Target, a DksA C4-type domain-containing protein from Streptomyces: MLAVSERVTGLNGAPDQTIWHKPVGRIVDEWQNIACSAEEGILSPRAKEDVPIRLDRENEAWCPDCLNLHRQQRRATTQEPPR

Starting nanobody, numbered sequentially along the chain: QVQLQESGGGLVQAGGSLRLSCAKSGRTRRINLDGWFRQAPGKEREFVAAIFVYVGITNYADSVKGRFTILRDKGMNTAYLQMNSLEPEDTAVYYCAARDSRNSKSEEMNFWGQGTQVTVSS

Co-folded model of the target and the binder:
Amino acid sequence: MLAVSERVTGLNGAPDQTIWHKPVGRIVDEWQNIACSAEEGILSPRAKEDVPIRLDRENEAWCPDCLNLHRQQRRATTQEPPR
Amino acid sequence: QVQLQESGGGLVQAGGSLRLSCAKSGRTRRINLDGWFRQAPGKEREFVAAIFVYVGITNYADSVKGRFTILRDKGMNTAYLQMNSLEPEDTAVYYCAARDSRNSKSEEMNFWGQGTQVTVSS
Repeated sequence: MLAVSERVTGLNGAPDQTIWHKPVGRIVDEWQNIACSAEEGILSPRAKEDVPIRLDRENEAWCPDCLNLHRQQRRATTQEPPR
Repeated sequence: QVQLQESGGGLVQAGGSLRLSCAKSGRTRRINLDGWFRQAPGKEREFVAAIFVYVGITNYADSVKGRFTILRDKGMNTAYLQMNSLEPEDTAVYYCAARDSRNSKSEEMNFWGQGTQVTVSS
């Protein structure tokens, strides 16, 4: 799925996390709207990537709401297993 | 703009269990990290546990690993700290905390509860 990343800084020496979001619309003034929120987005996003639904790396995950919205659009044929 | 309210503290015997709750209210959609910290008398506040809100990945202080579990409600408004096998050294004021997504590039928490006392007796 085409996605945009959010980096979330870890606490107490924990590694940073990458959260993948479904983008909505074009970047405007360095702001990328995301599907899971009408109010939130990503400032100065990195390049969008085609990210697999099944992630196999530590320290990254899908935003659950963005993933659910994607699955609702495709619910007739495919469902990703929970991690 | 986010308010945190702790509950579940109290007096418990060593080896016992408690579950702390942290109810969040206000504009909670921006919260991307929930955490628990504690402060014993005469000591600095120390990290206990954190959970990344979206991914559910957890991180614990070494002193509590295997005994404490941080959990979240499916409704995303309540975080919990399940504390098992409690020891007298766990006696402290426990604080819940939350971090705003606009501050996701910082290690600092943006919102803090007032704290709840946990006392573990022999």

The site combines a target strand and loop (Glu6 to Asn12), a largely uncharged patch around Ile19 and Cys63, and an acidic loop carrying Glu40. All structures and binding outcomes here are computed rather than measured. Edits always refer to the nanobody.

## Variant 1: R30G

Problem: Arg30 in CDR1 forms a salt bridge with target Glu40. Is the R30G variant predicted to hold on as well as the start?

Solution: Yes, and even better, so it becomes the working design. Gly30 only grazes the target, but the pose shifts, moving binder Tyr54 from target Ile19 and Pro64 to Glu6 and His21. Flexible glycine may permit this reseating.

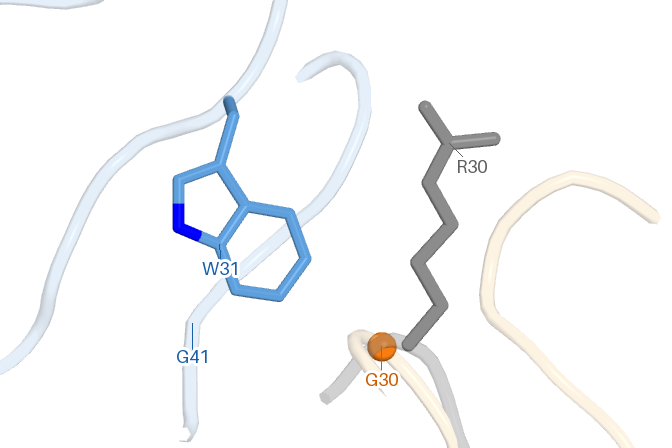
R30G near target Trp31 and Gly41, old binder overlaid on the new pose, with the old side chain gray, the new orange and target residues blue. Dashes in these pictures mark polar contacts in a single prediction; the discussion ignores those that don't recur across predictions.

## Variant 2: F52Y

Problem: Phe52 in CDR2 rests against target Val8, Gly10 and Gln17. Does F52Y undermine the working design?

Solution: Yes, predicted binding weakens. Tyr52 hydrogen-bonds to the target's Pro15 backbone but leaves Gly10, and binder Met109 loses target Leu11. The hydroxyl may displace a well-seated ring.

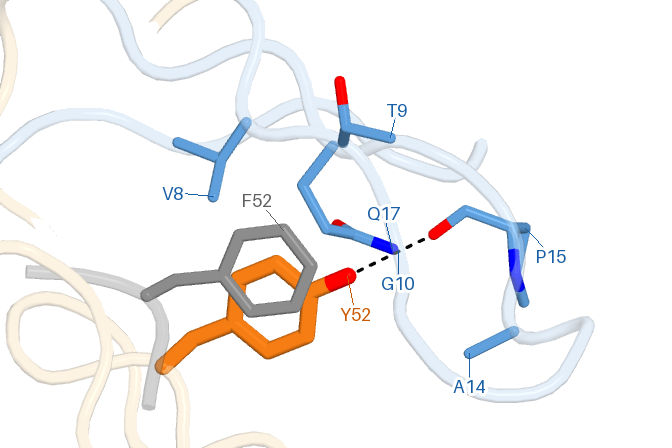
F52Y beside target Val8, Gly10, Pro15 and Gln17.

## Variant 3: E107Q

Problem: Glu107 in CDR3 skims target Thr9 to Leu11. What is the expected effect of E107Q?

Solution: Essentially none, and it is not kept. Gln107 hydrogen-bonds to the target's Gly10 backbone, perhaps merely replacing a bond to water.

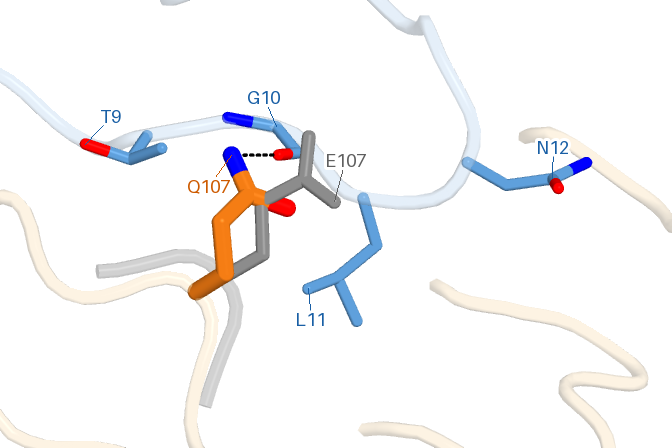
E107Q beside target Thr9 to Asn12.

## Variant 4: Y54F

Problem: Tyr54 in CDR2 touches target Glu6, His21, Ile34, Cys36 and Cys63 and hydrogen-bonds to Glu40. Does the Y54F variant hold on as well?

Solution: Yes, it is predicted to hold better and is carried forward. Phe54 loses the hydrogen bond but stays against target His21, Ile34, Glu40 and Cys63. In this pose, burying a hydroxyl may cost more than it returns.

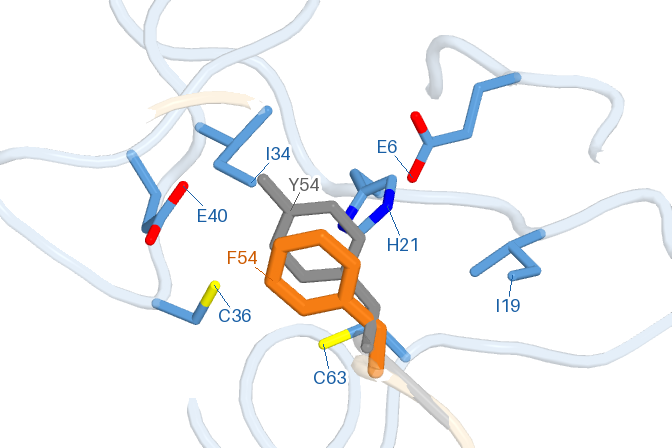
Y54F among target His21, Ile34, Glu40 and Cys63.

## Variant 5: R99I

Problem: Arg99 in CDR3 lies against target Thr9 and hydrogen-bonds to its backbone. Does R99I undermine binding?

Solution: Yes, severely in the prediction, which finds no reliable placement. Isoleucine's side chain cannot donate that bond, a plausible cause.

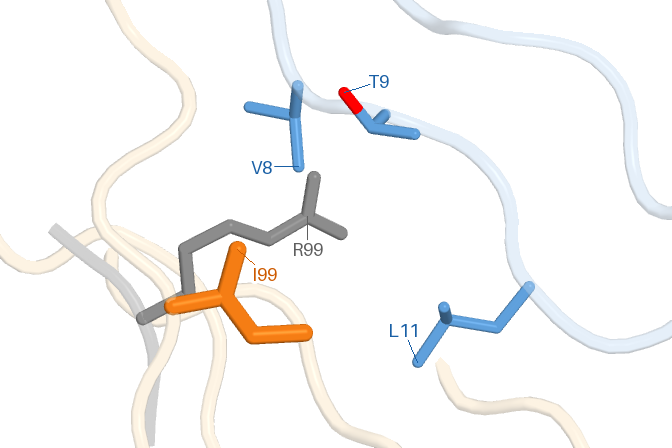
R99I near target Val8, Thr9 and Leu11.

## Variant 6: R29Y, I57Q

Problem: Arg29 in CDR1 leans on target Trp31, and Ile57 in CDR2 on Gln17. What is expected of R29Y with I57Q?

Solution: Much weaker binding. Gln57 hydrogen-bonds to target Gln17, but Tyr29 makes little contact, and binder Gly30 loses its bond to target Glu40. Either edit could be responsible.

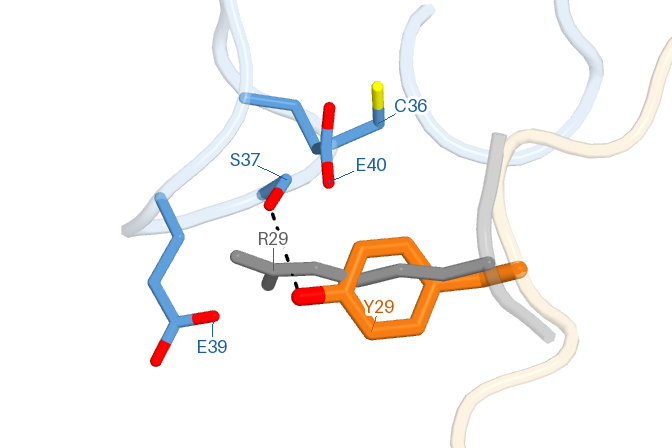
R29Y near target Glu39 and Glu40, old binder overlaid on the new pose.

## Variant 7: G30R

Problem: Gly30 hydrogen-bonds through its backbone to target Glu40. Does the G30R variant hold on as well?

Solution: No, it is predicted to hold far less well. Arg30 keeps that bond but lies against target Trp31 without a salt bridge, while binder Phe54 loses target Cys63. In this setting, its bulk may unsettle CDR2.

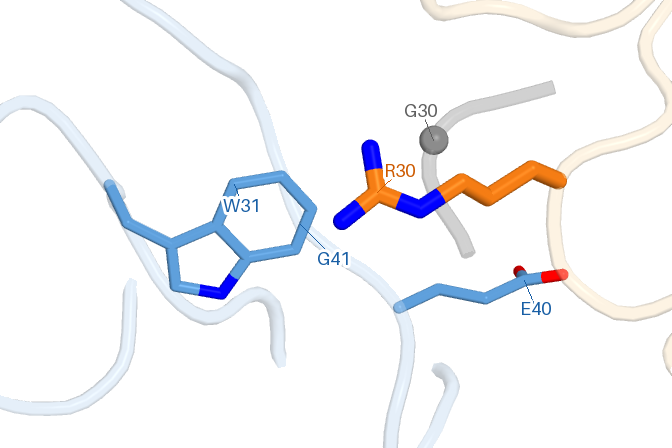
G30R beside target Trp31, Glu40 and Gly41.

## Variant 8: F54L

Problem: Phe54 nestles against target His21, Ile34, Glu40 and Cys63. Does F54L undermine the working design?

Solution: Yes, modelled binding falls. The pose shifts, and Leu54 leaves target His21 and Cys63 for Glu6, Gly41 and Ile42. A flat ring probably fits better than a branched chain.

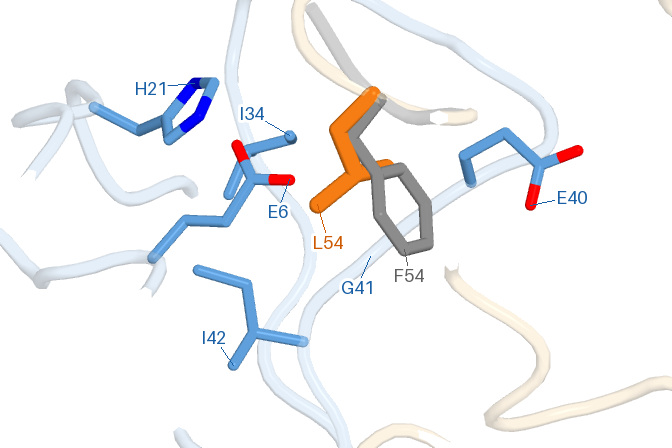
F54L among target His21, Ile34 and Ile42, old binder overlaid on the new pose.

## Variant 9: G30M, S101V

Problem: Gly30 bonds to target Glu40, and Ser101 in CDR3 to the Leu43 backbone. What is expected of G30M with S101V?

Solution: Greatly diminished binding, with no dependable pose. Crowding at position 30 or the lost serine hydroxyl could contribute.

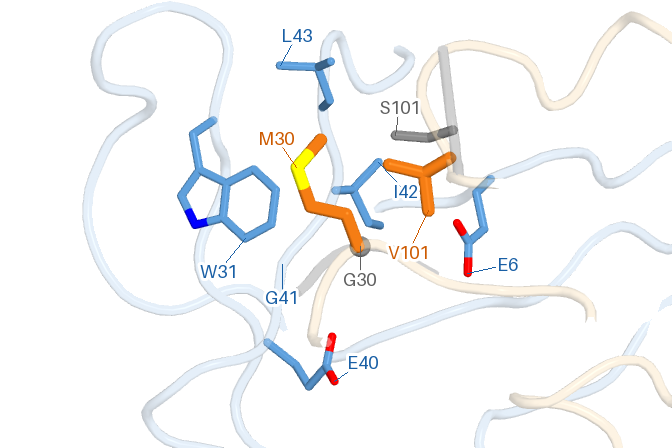
G30M and S101V near target Glu40 and Leu43, overlaid on the earlier design's pose.

## Variant 10: R27I, N32R

Problem: In CDR1, Arg27 has no lasting target contact, while Asn32 hydrogen-bonds to target Glu6 and touches Val8. Does the R27I, N32R variant hold on as well?

Solution: Yes, it is predicted to hold better and becomes the working design. Arg32 forms salt bridges with target Glu6 and Glu40 and bonds to the Gly41 backbone, while Ile27 stays clear. Charge pairing is a likely reason, though neither edit is tested alone.

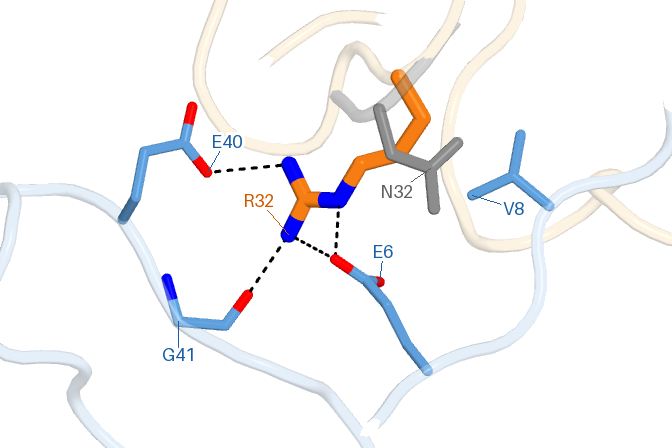
N32R among target Glu6, Val8, Glu40 and Gly41.

## Variant 11: F54N

Problem: Phe54 now contacts target His21, Cys36, Glu40 and Cys63. Does F54N undermine binding?

Solution: Yes, predicted binding drops sharply. Asn54 only brushes the target, and binder Arg32 loses its salt bridge to target Glu40. Asparagine seems too small and polar for this patch.

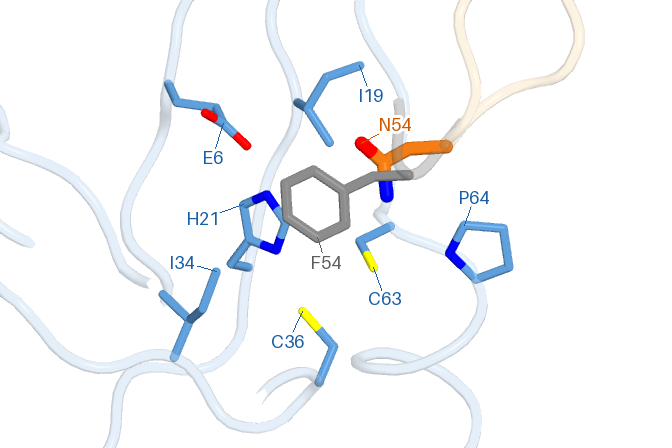
F54N near target Ile19, His21, Cys63 and Pro64.

## Variant 12: R32V, L33Y

Problem: Arg32 pairs with target Glu6 and Glu40, and neighbouring Leu33 touches target Leu11. What is expected of R32V with L33Y?

Solution: Far weaker binding, and no convincing pose. Valine cannot form salt bridges, and tyrosine may crowd target Leu11; their effects cannot be separated.

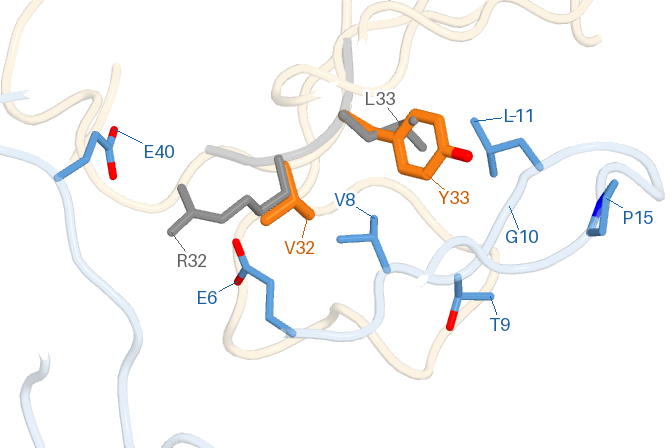
R32V and L33Y near target Glu6, Leu11 and Glu40, overlaid on the earlier design's pose.

## Variant 13: R29K, R32G

Problem: Arg29 rests on target Trp31, and Arg32 spans target Glu6 and Glu40. Does the R29K, R32G variant hold on as well?

Solution: No, its predicted hold is far weaker. Both new residues make only glancing contact. Losing Arg32 is a shared suspect with variant 12, though both carry another edit.

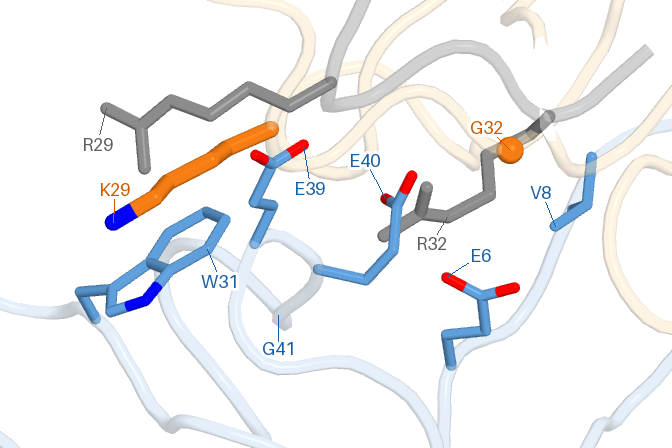
R32G and R29K near target Glu6, Trp31 and Glu40.

## Variant 14: G30R, F54Y, V55T

Problem: Gly30 bonds to target Glu40, Phe54 sits by His21 and Cys63, and Val55 in CDR2 touches Ile19 and Ala61. Do G30R, F54Y and V55T together undermine the working design?

Solution: No, they improve predicted binding, and all are carried forward. Arg30 forms salt bridges with target Glu40 and Asp65, Tyr54 lies on Ile19 and Cys63, and Thr55 hydrogen-bonds to Gln17. Arg30 finds acidic partners it lacked in variant 7, so context appears decisive, but no single edit can be credited.

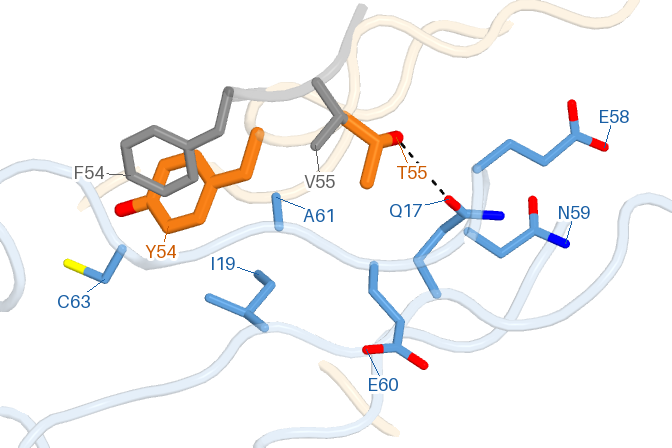
F54Y and V55T near target Gln17, Ile19 and Cys63, old binder overlaid on the new pose.

## Variant 15: R29Y, Y54G, S104T

Problem: Arg29 touches target Glu40, Tyr54 covers Ile19 and Cys63, and Ser104 in CDR3 bonds to Glu6 and the Thr9 backbone. What is expected of R29Y, Y54G and S104T together?

Solution: Diminished binding. Tyr29 still meets target Glu40, and Thr104 keeps Thr9 while trading Glu6 for the Arg7 backbone. Gly54 makes scant contact, so the missing ring is a plausible, unproven cause.

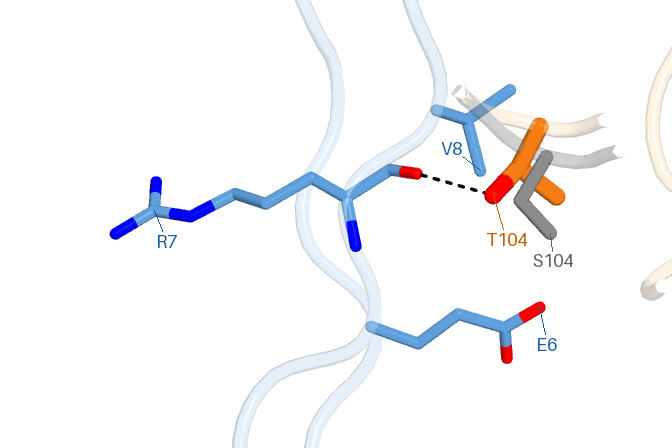
S104T beside target Glu6, Arg7 and Val8.

## Variant 16: S101V

Problem: Ser101 now hydrogen-bonds to target Glu40. Does the S101V variant hold on as well?

Solution: No, it is predicted to hold less well. Val101 only grazes target Glu6, and binder Arg29 and Arg30 lose contacts with target Glu40. A branched, nonpolar group may sit poorly beside that acid.

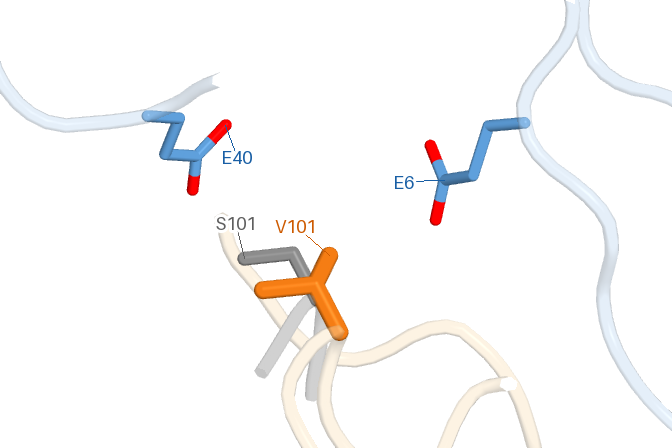
S101V near target Glu6 and Glu40.

## Variant 17: S101Y

Problem: Ser101 both touches and bonds to target Glu40. Does S101Y undermine binding?

Solution: No, it keeps pace in the prediction, though Ser101 is retained. Tyr101 lies against target Glu40 without the hydrogen bond, suggesting that packing can substitute for it.

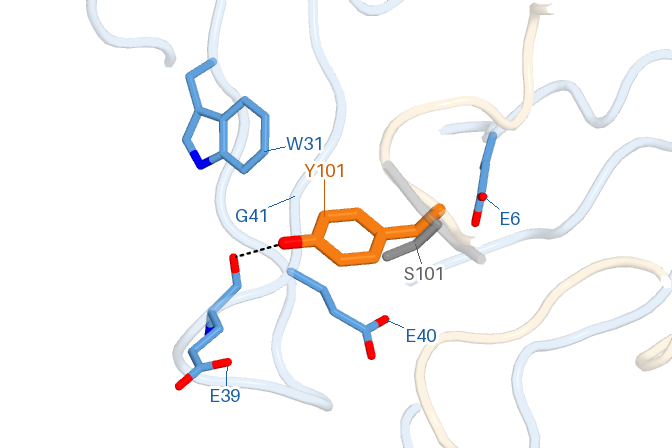
S101Y beside target Glu6, Trp31 and Glu40.

## Variant 18: F52L, Y54I

Problem: Phe52 contacts target Val8, Gly10, Ala14 and Gln17, and Tyr54 contacts Ile19 and Cys63. What is expected of F52L with Y54I?

Solution: Much weaker binding. Leu52 loses target Gly10 and Ala14, Ile54 swaps Cys63 for Pro64, and binder Thr55 leaves target Gln17. Branched chains probably cover these surfaces less well than rings, though neither edit is isolated.

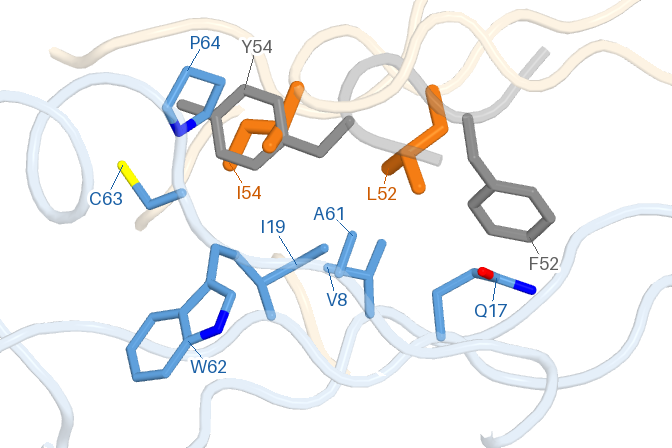
F52L and Y54I near target Val8, Gln17, Ile19 and Pro64.

## What this target wants

The best design is variant 14: QVQLQESGGGLVQAGGSLRLSCAKSGITRRIRLDGWFRQAPGKEREFVAAIFVYTGITNYADSVKGRFTILRDKGMNTAYLQMNSLEPEDTAVYYCAARDSRNSKSEEMNFWGQGTQVTVSS

It differs from the start only by R27I, N32R and V55T, yet is predicted to bind far better, with a confidently modelled interface.

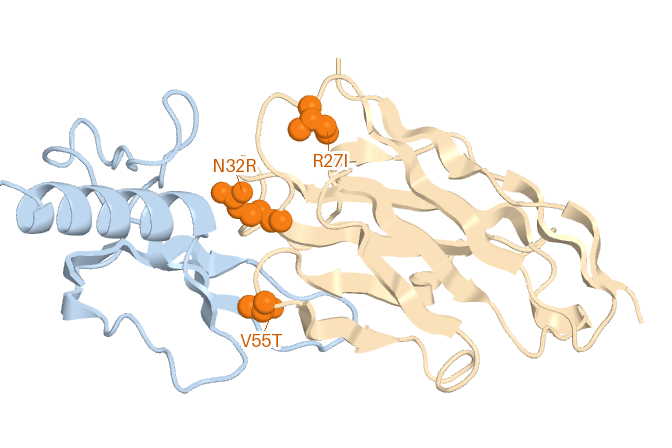
The final complex, target pale blue and binder pale orange, with side chains that differ from the start as orange spheres.

The predictions favor positive charge facing the target's acids: binder Arg32 between Glu6 and Glu40, and Arg30 where it can reach Glu40 and Asp65. They favor aromatic rings in CDR2, with Phe52 against target Val8 and, depending on context, phenylalanine or tyrosine at 54 by target Cys63. Alongside them, binder Thr55 supplies a hydroxyl to target Gln17.

Binder Arg99 and Ser104 bond to the target's Thr9 backbone, while binder Leu33, Phe47 and Met109 give target Leu11 nonpolar cover. Position 101 accepts serine or tyrosine.

The predictions disfavor tyrosine at 52, nonaromatic residues at 54, isoleucine at 99, valine at 101 and combinations that remove Arg32. Avoid judging an edit by a new hydrogen bond alone, since several variants gain one without improving predicted binding.